# Fitting a nanobody to the helix and strand of a TonB domain

The site on the TonB C-terminal domain-containing protein of Acidipila sp. EB88 posed a problem of mixed chemistry. A tryptophan and several aliphatic side chains lay among arginines and aspartates, along a helix, a strand and the loop between them. A binder had to cover the nonpolar surface while leaving the charges either paired or in water.

Target: MQLEQSNTAATPAPLLAVEVLSDTQGLDFNPYMKSLTTSLKPTWQDTLAKAAIPLPDFTGTAVGIRFTVKHDGSVDRLRITSPSGSVAFDRAAWNALLQSAPMPPLPAAFTAAGLELQIRFTAAARSAGSR

Starting nanobody (VHH): QVQLQESGGGLVQAGDSLRLSCAASGRTFYIYEMGWFRQAPGKEREFVAGISMFGDTTHYADFVKGRFTISRDNVKNTVYLQMNSLKPEDTAVYYCAAELVFEERYRAEDFDYWGQGTQVTVSS

Predicted complex (target, then binder):
Amino acid sequence: MQLEQSNTAATPAPLLAVEVLSDTQGLDFNPYMKSLTTSLKPTWQDTLAKAAIPLPDFTGTAVGIRFTVKHDGSVDRLRITSPSGSVAFDRAAWNALLQSAPMPPLPAAFTAAGLELQIRFTAAARSAGSR
Amino acid sequence: QVQLQESGGGLVQAGDSLRLSCAASGRTFYIYEMGWFRQAPGKEREFVAGISMFGDTTHYADFVKGRFTISRDNVKNTVYLQMNSLKPEDTAVYYCAAELVFEERYRAEDFDYWGQGTQVTVSS
Repeated sequence: MQLEQSNTAATPAPLLAVEVLSDTQGLDFNPYMKSLTTSLKPTWQDTLAKAAIPLPDFTGTAVGIRFTVKHDGSVDRLRITSPSGSVAFDRAAWNALLQSAPMPPLPAAFTAAGLELQIRFTAAARSAGSR
Repeated sequence: QVQLQESGGGLVQAGDSLRLSCAASGRTFYIYEMGWFRQAPGKEREFVAGISMFGDTTHYADFVKGRFTISRDNVKNTVYLQMNSLKPEDTAVYYCAAELVFEERYRAEDFDYWGQGTQVTVSS
């Protein structure tokens, strides 16, 4: 396969950085965060690929989205806190978050009504010819 | 931070149409959910129509009954309310409003930024 004819810039590699904004009450949220990112990452990759954004427009680009997860995994209070400047990039991230709801349920030991999170969505170009 | 300014109001007769505009200035218009509200004399401010930040979802109060259409232009940073088949009970000051936090209920207390309003008067 000839890489130059396929516009060999590969499908962007989705990256997610998740920050817990709520008081964790001494609980270890690392397993929860891993579960959440595992479910979200494929959806982010799919929406990003479907947006068909040219590589120069998304390299180094990031959007921050803040939201609350309720105990049953439903999400509310979504907002973009740090827009990337690209409507298509931010829309892809927004849709990935919405399509991934409901999130994993919160641990029963967590007593607040919800967990506030911020996710920073980024993407990196892959090497030409990546499989 | 966004600043909002409505225009397009006026005096019309029942059955007429009007198009309201809301010009937004400030940073990053497309991250705001936008809405139109109205307030008639002696009544509380009520929701009329809302539109999502990317423009792909719209919501209308039940009293609209297909007569009004909200739209947005993220290049011109403008929100529109096309009002057709106007009735005397549509007489009110119409307000454009913006919020960052997505709420499906469209309550006035959830909107952070407001225009000064434009008067629409519909005579019989």

All structures and binding effects here were computed rather than measured. Numbering is sequential along each chain and follows no antibody scheme. Mutations were always in the binder, and the starting design was the first running best.

## M to P at position 53

M53, in CDR2, lay against target I80 and W94. With proline there, predicted binding was judged better, and the variant became the running best.

P53 touched only W94, while binder F54 picked up target I80 and binder Y30 lost a hydrogen bond to the backbone of target G85. The compact proline may have stiffened the loop and made room for its aromatic neighbor.

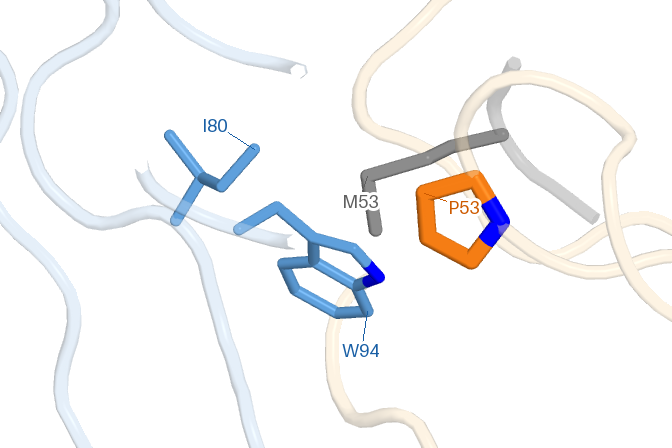
M to P at position 53 beside target I80 and W94, with the old side chain gray, the new one orange and target residues blue. Each close-up shows one of several predicted models, with close polar atoms joined by dashes; the description keeps to bonds found in a majority of the models.

## R to K at position 27 and Y to R at position 30

In CDR1, R27 had no lasting contact, whereas Y30 rested on target V87 and D90 and hydrogen-bonded to D90. Following these mutations, the modelled complex showed severely impaired binding.

The binder could not be placed reliably. Losing the tyrosine seemed the likelier cause, although the two changes were not separated.

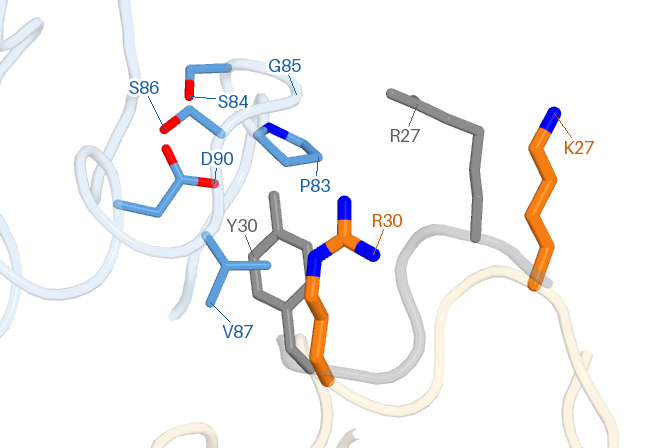
Y to R at position 30 and R to K at position 27, with the target's P83–S86 loop, V87 and D90.

## Y to F at position 30

This mutation removed only the hydroxyl of Y30, the hydrogen-bonding partner of target D90. Computed affinity fell far below that of the running best.

F30 still touched target V87 and D90 and also reached P83, but the hydrogen bond was gone. That suggested the ring alone was insufficient, perhaps because a partly covered carboxylate needs a donor.

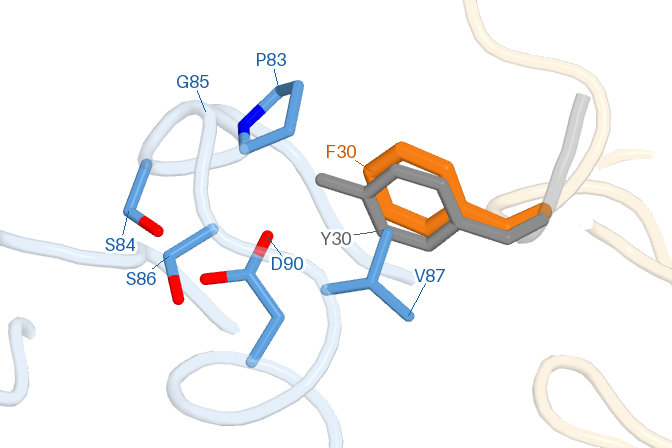
Y to F at position 30 near target P83, V87 and D90.

## Y to L at position 30 and F to W at position 54

Y30 held target D90, while F54 nestled among target I80, V87, D90, R91 and W94. The variant was predicted to be strongly affinity-lowering.

No dependable binding geometry emerged. Leucine lacks the hydroxyl and tryptophan may have been too bulky, so either could have contributed.

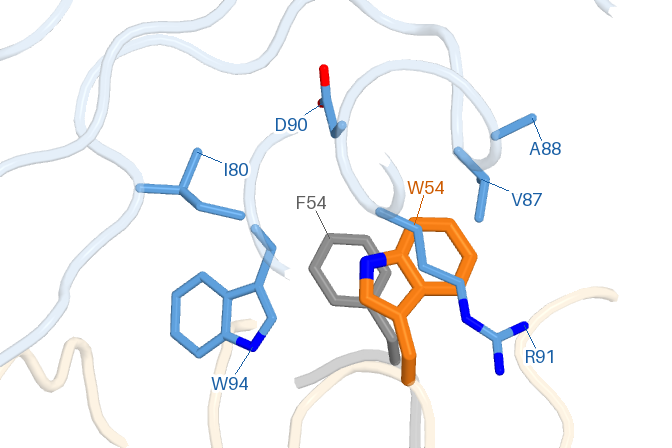
F to W at position 54, laid onto the earlier design's pose among target I80, V87, D90, R91 and W94.

## I to H at position 31 and F to I at position 54

I31 covered target I80 and P83, and F54 spanned I80 and the helix. Carrying both mutations, the binder was expected to attach much less firmly.

Its placement was uncertain. A polar histidine on a nonpolar patch and a branched chain replacing a flat ring were both plausible costs.

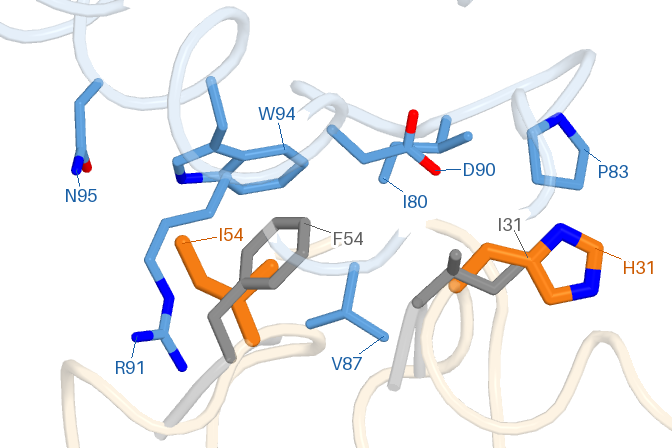
F to I at position 54 and I to H at position 31, with target I80, P83, R91 and W94.

## V to T at position 101 and F to M at position 102

In CDR3, V101 touched target R77 and R79. F102 leaned on target L78 and W94, and its backbone hydrogen-bonded to those of R77 and L78. The variant performed better in the prediction and became the running best, retaining P53.

T101 touched R77, and M102 kept W94 and the backbone bond to L78. Binder D56 exchanged its salt bridge with target R91 for a hydrogen bond to W94. Threonine may have suited the polar arginines, and flexible methionine may have fitted more easily against the indole, but neither was tested alone.

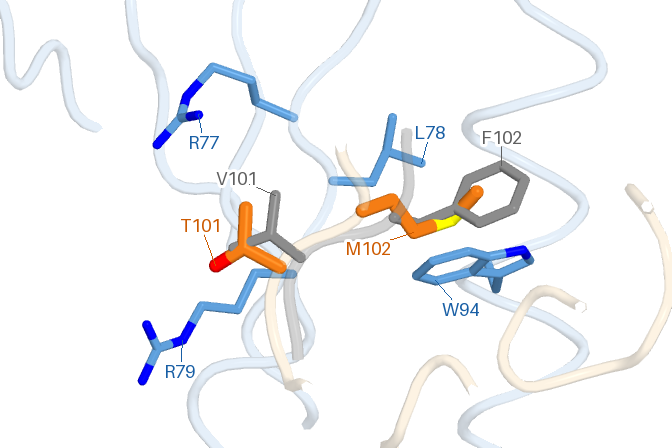
F to M at position 102 and V to T at position 101, with target R77, L78, R79 and W94.

## T to Q at position 28 and L to P at position 100

T28 grazed target P83, and L100 lay along target R79. Compared with the running best, the variant's predicted binding was judged worse.

Q28 settled on P83 and P100 still met R79. Binder T101 gained a hydrogen bond to R79, and binder D56 switched back from target W94 to R91. These contacts did not explain the decline.

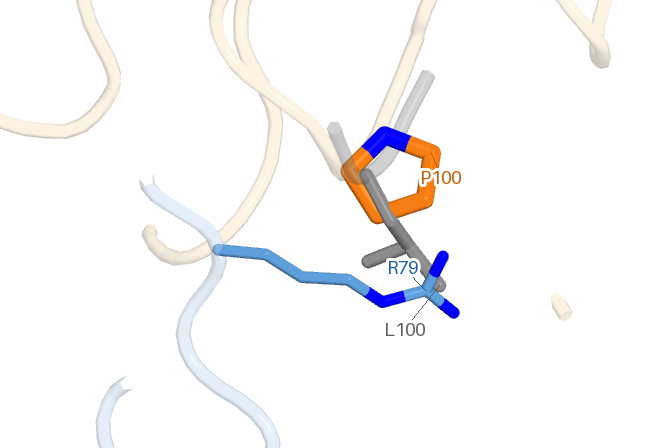
L to P at position 100 beside target R79.

## F to Y at position 54 and D to I at position 56

F54 sat against target I80, D90, R91 and W94, while D56 hydrogen-bonded to W94 and touched L98. Following the mutations, modelled binding was greatly impaired.

There was no trustworthy arrangement to inspect. The added hydroxyl may have found no room, and an isoleucine side chain cannot make aspartate's polar bonds.

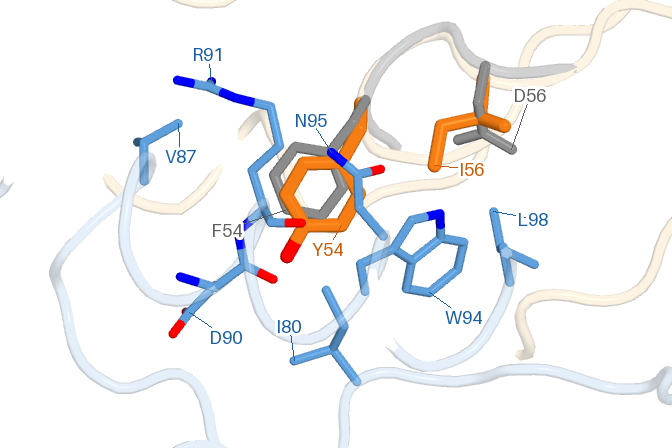
F to Y at position 54 and D to I at position 56, laid onto the earlier design's pose near target I80, R91, W94 and L98.

## F to M at position 54 and E to L at position 103

F54 faced the target helix, and E103 formed a salt bridge with target R77. Computed affinity declined steeply relative to the running best.

The binding mode was unresolved. Methionine may have been a poor substitute for a rigid ring, though the change at 103 confounded that reading.

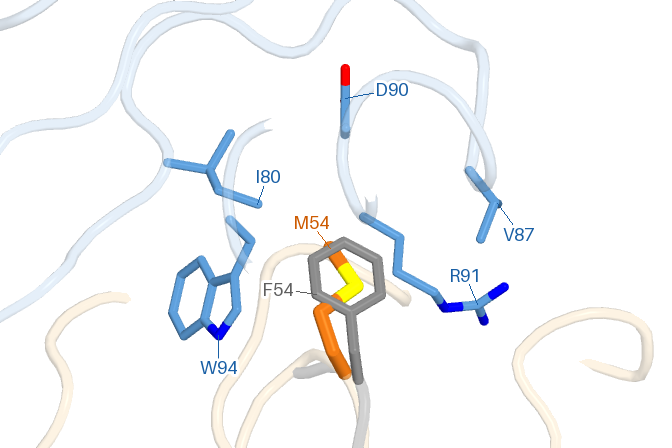
F to M at position 54 among target I80, V87, D90, R91 and W94.

## L to F at position 100 and E to H at position 103

Both old residues met target arginines, L100 lying on R79 and E103 pairing with R77. The prediction marked this variant as sharply affinity-lowering.

F100 stayed on R79, while H103 only brushed R77. The salt bridge was lost, but its effect could not be separated from that of the added bulk at 100.

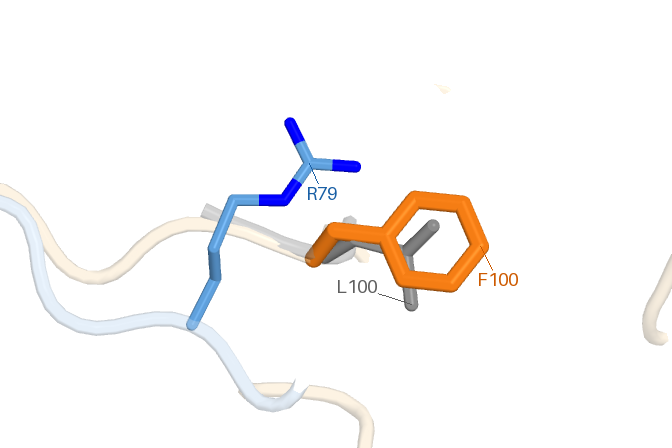
L to F at position 100 beside target R79.

## F to L at position 54 and L to G at position 100

F54 contacted target I80 and the helix, and L100 covered target R79. With both replaced, the binder was expected to hold far less firmly.

It could not be positioned with confidence. Both mutations removed nonpolar surface, and glycine may also have loosened CDR3.

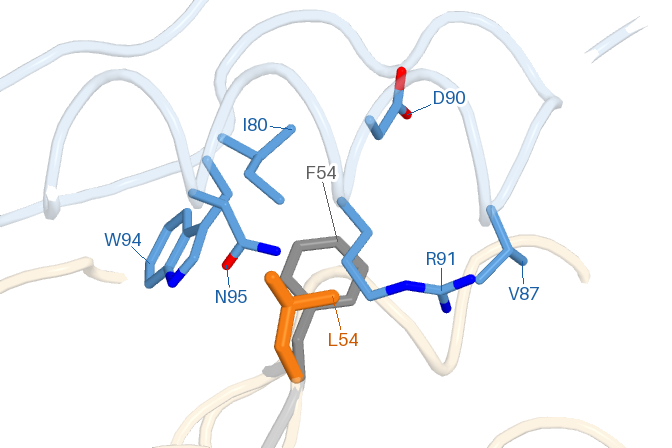
F to L at position 54, laid onto the earlier design's pose near target I80, D90, R91 and W94.

## Y to D at position 30 and E to L at position 103

Y30 hydrogen-bonded to target D90, and E103 paired with target R77. The variant performed far worse than the running best in the prediction.

No reliable contacts could be read. An aspartate at 30 would probably repel D90, although the leucine's share remained unknown.

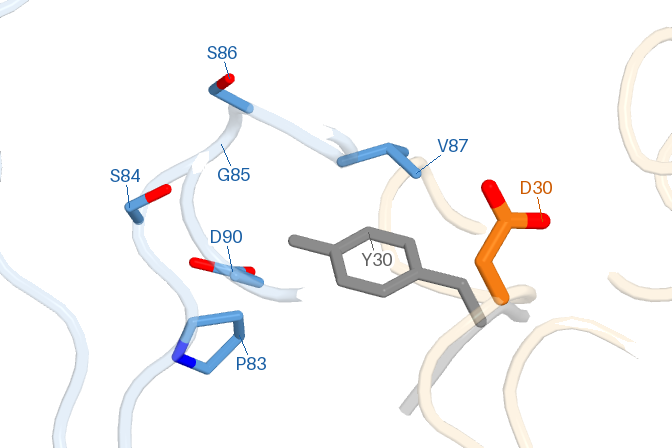
Y to D at position 30, with the target's P83–S86 loop, V87 and D90.

## D to S at position 56 and L to G at position 100

D56 engaged target W94 and L98, and L100 rested on target R79. Set against the running best, predicted binding was judged much worse.

Neither S56 nor G100 kept a persistent contact. Shortening both residues apparently left CDR2 and CDR3 each with less grip.

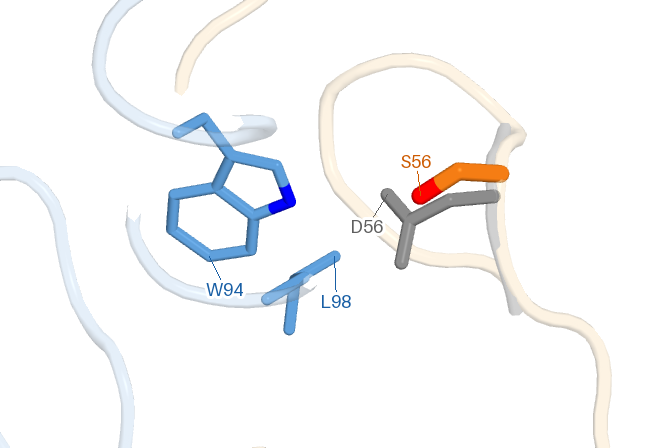
D to S at position 56 near target W94 and L98.

## S to E at position 52 and E to R at position 103

S52 had no stable target contact, while E103 was salt-bridged to target R77. Following these mutations, the complex showed improved predicted binding, and the variant became the running best.

E52 lightly touched target W94 and L98, and R103 sat near R77 despite their like charges, which hardly explained a gain. Elsewhere, binder D56 traded its bond to target W94 for a salt bridge with R91 and a hydrogen bond to N95. Binder E104 gained a backbone hydrogen bond to target D76. The benefit may therefore have been indirect, and neither mutation could be credited alone.

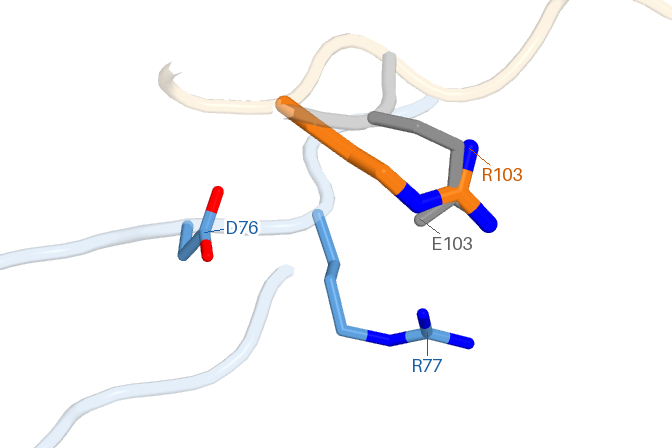
E to R at position 103 beside target D76 and R77.

## P to L at position 53 and T to V at position 101

P53 touched target W94, while T101 lay on target R77 and now hydrogen-bonded to R79. Computed affinity dropped far below that of the running best.

L53 reached target I80 and W94, V101 touched both arginines without the hydrogen bond, and binder M102 gained target L78. However, the binder lost its hydrogen bonds to target N95 and D76, and L100 left R79. The added nonpolar contact apparently failed to offset the loss of proline's constraint, threonine's hydroxyl, or both.

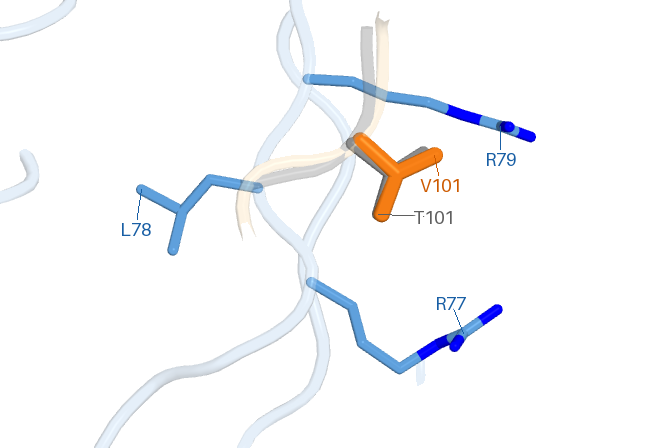
T to V at position 101 beside target R77, L78 and R79.

## The final design and what the target favored

The best design carried E52, P53, T101, M102 and R103. It was predicted to bind far better than the start, with a confidently modelled interface.

Final nanobody: QVQLQESGGGLVQAGDSLRLSCAASGRTFYIYEMGWFRQAPGKEREFVAGIEPFGDTTHYADFVKGRFTISRDNVKNTVYLQMNSLKPEDTAVYYCAAELTMRERYRAEDFDYWGQGTQVTVSS

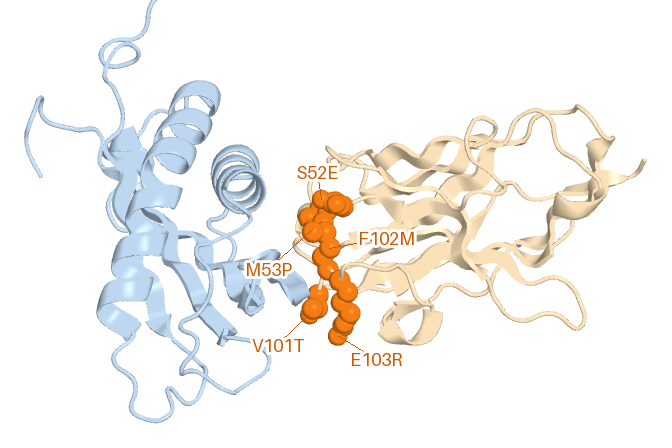
The final complex, with the target pale blue, the binder pale orange and side chains that differ from the start as orange spheres.

On the helix side, the predictions favored two binder aromatics: Y30, donating a hydrogen bond to target D90, and F54, lying among target I80, R91 and W94. Around them they favored a compact proline at 53, and retained nonpolar I31 on target I80 and P83 and acidic D56 facing target R91 and N95.

Along the strand, the favored binder offered leucine at 100 and a small polar threonine at 101 to the target arginines. M102 paired its backbone with the strand and laid its side chain on target W94, while binder E104 formed a salt bridge with target K70. A salt bridge from position 103 was dispensable, at least alongside E52.

The predictions argued most directly against removing the Y30 hydroxyl. They also disfavored every replacement of F54, D56 or L100, and larger or greasier residues at 53 and 101 together, though that evidence came from paired mutations.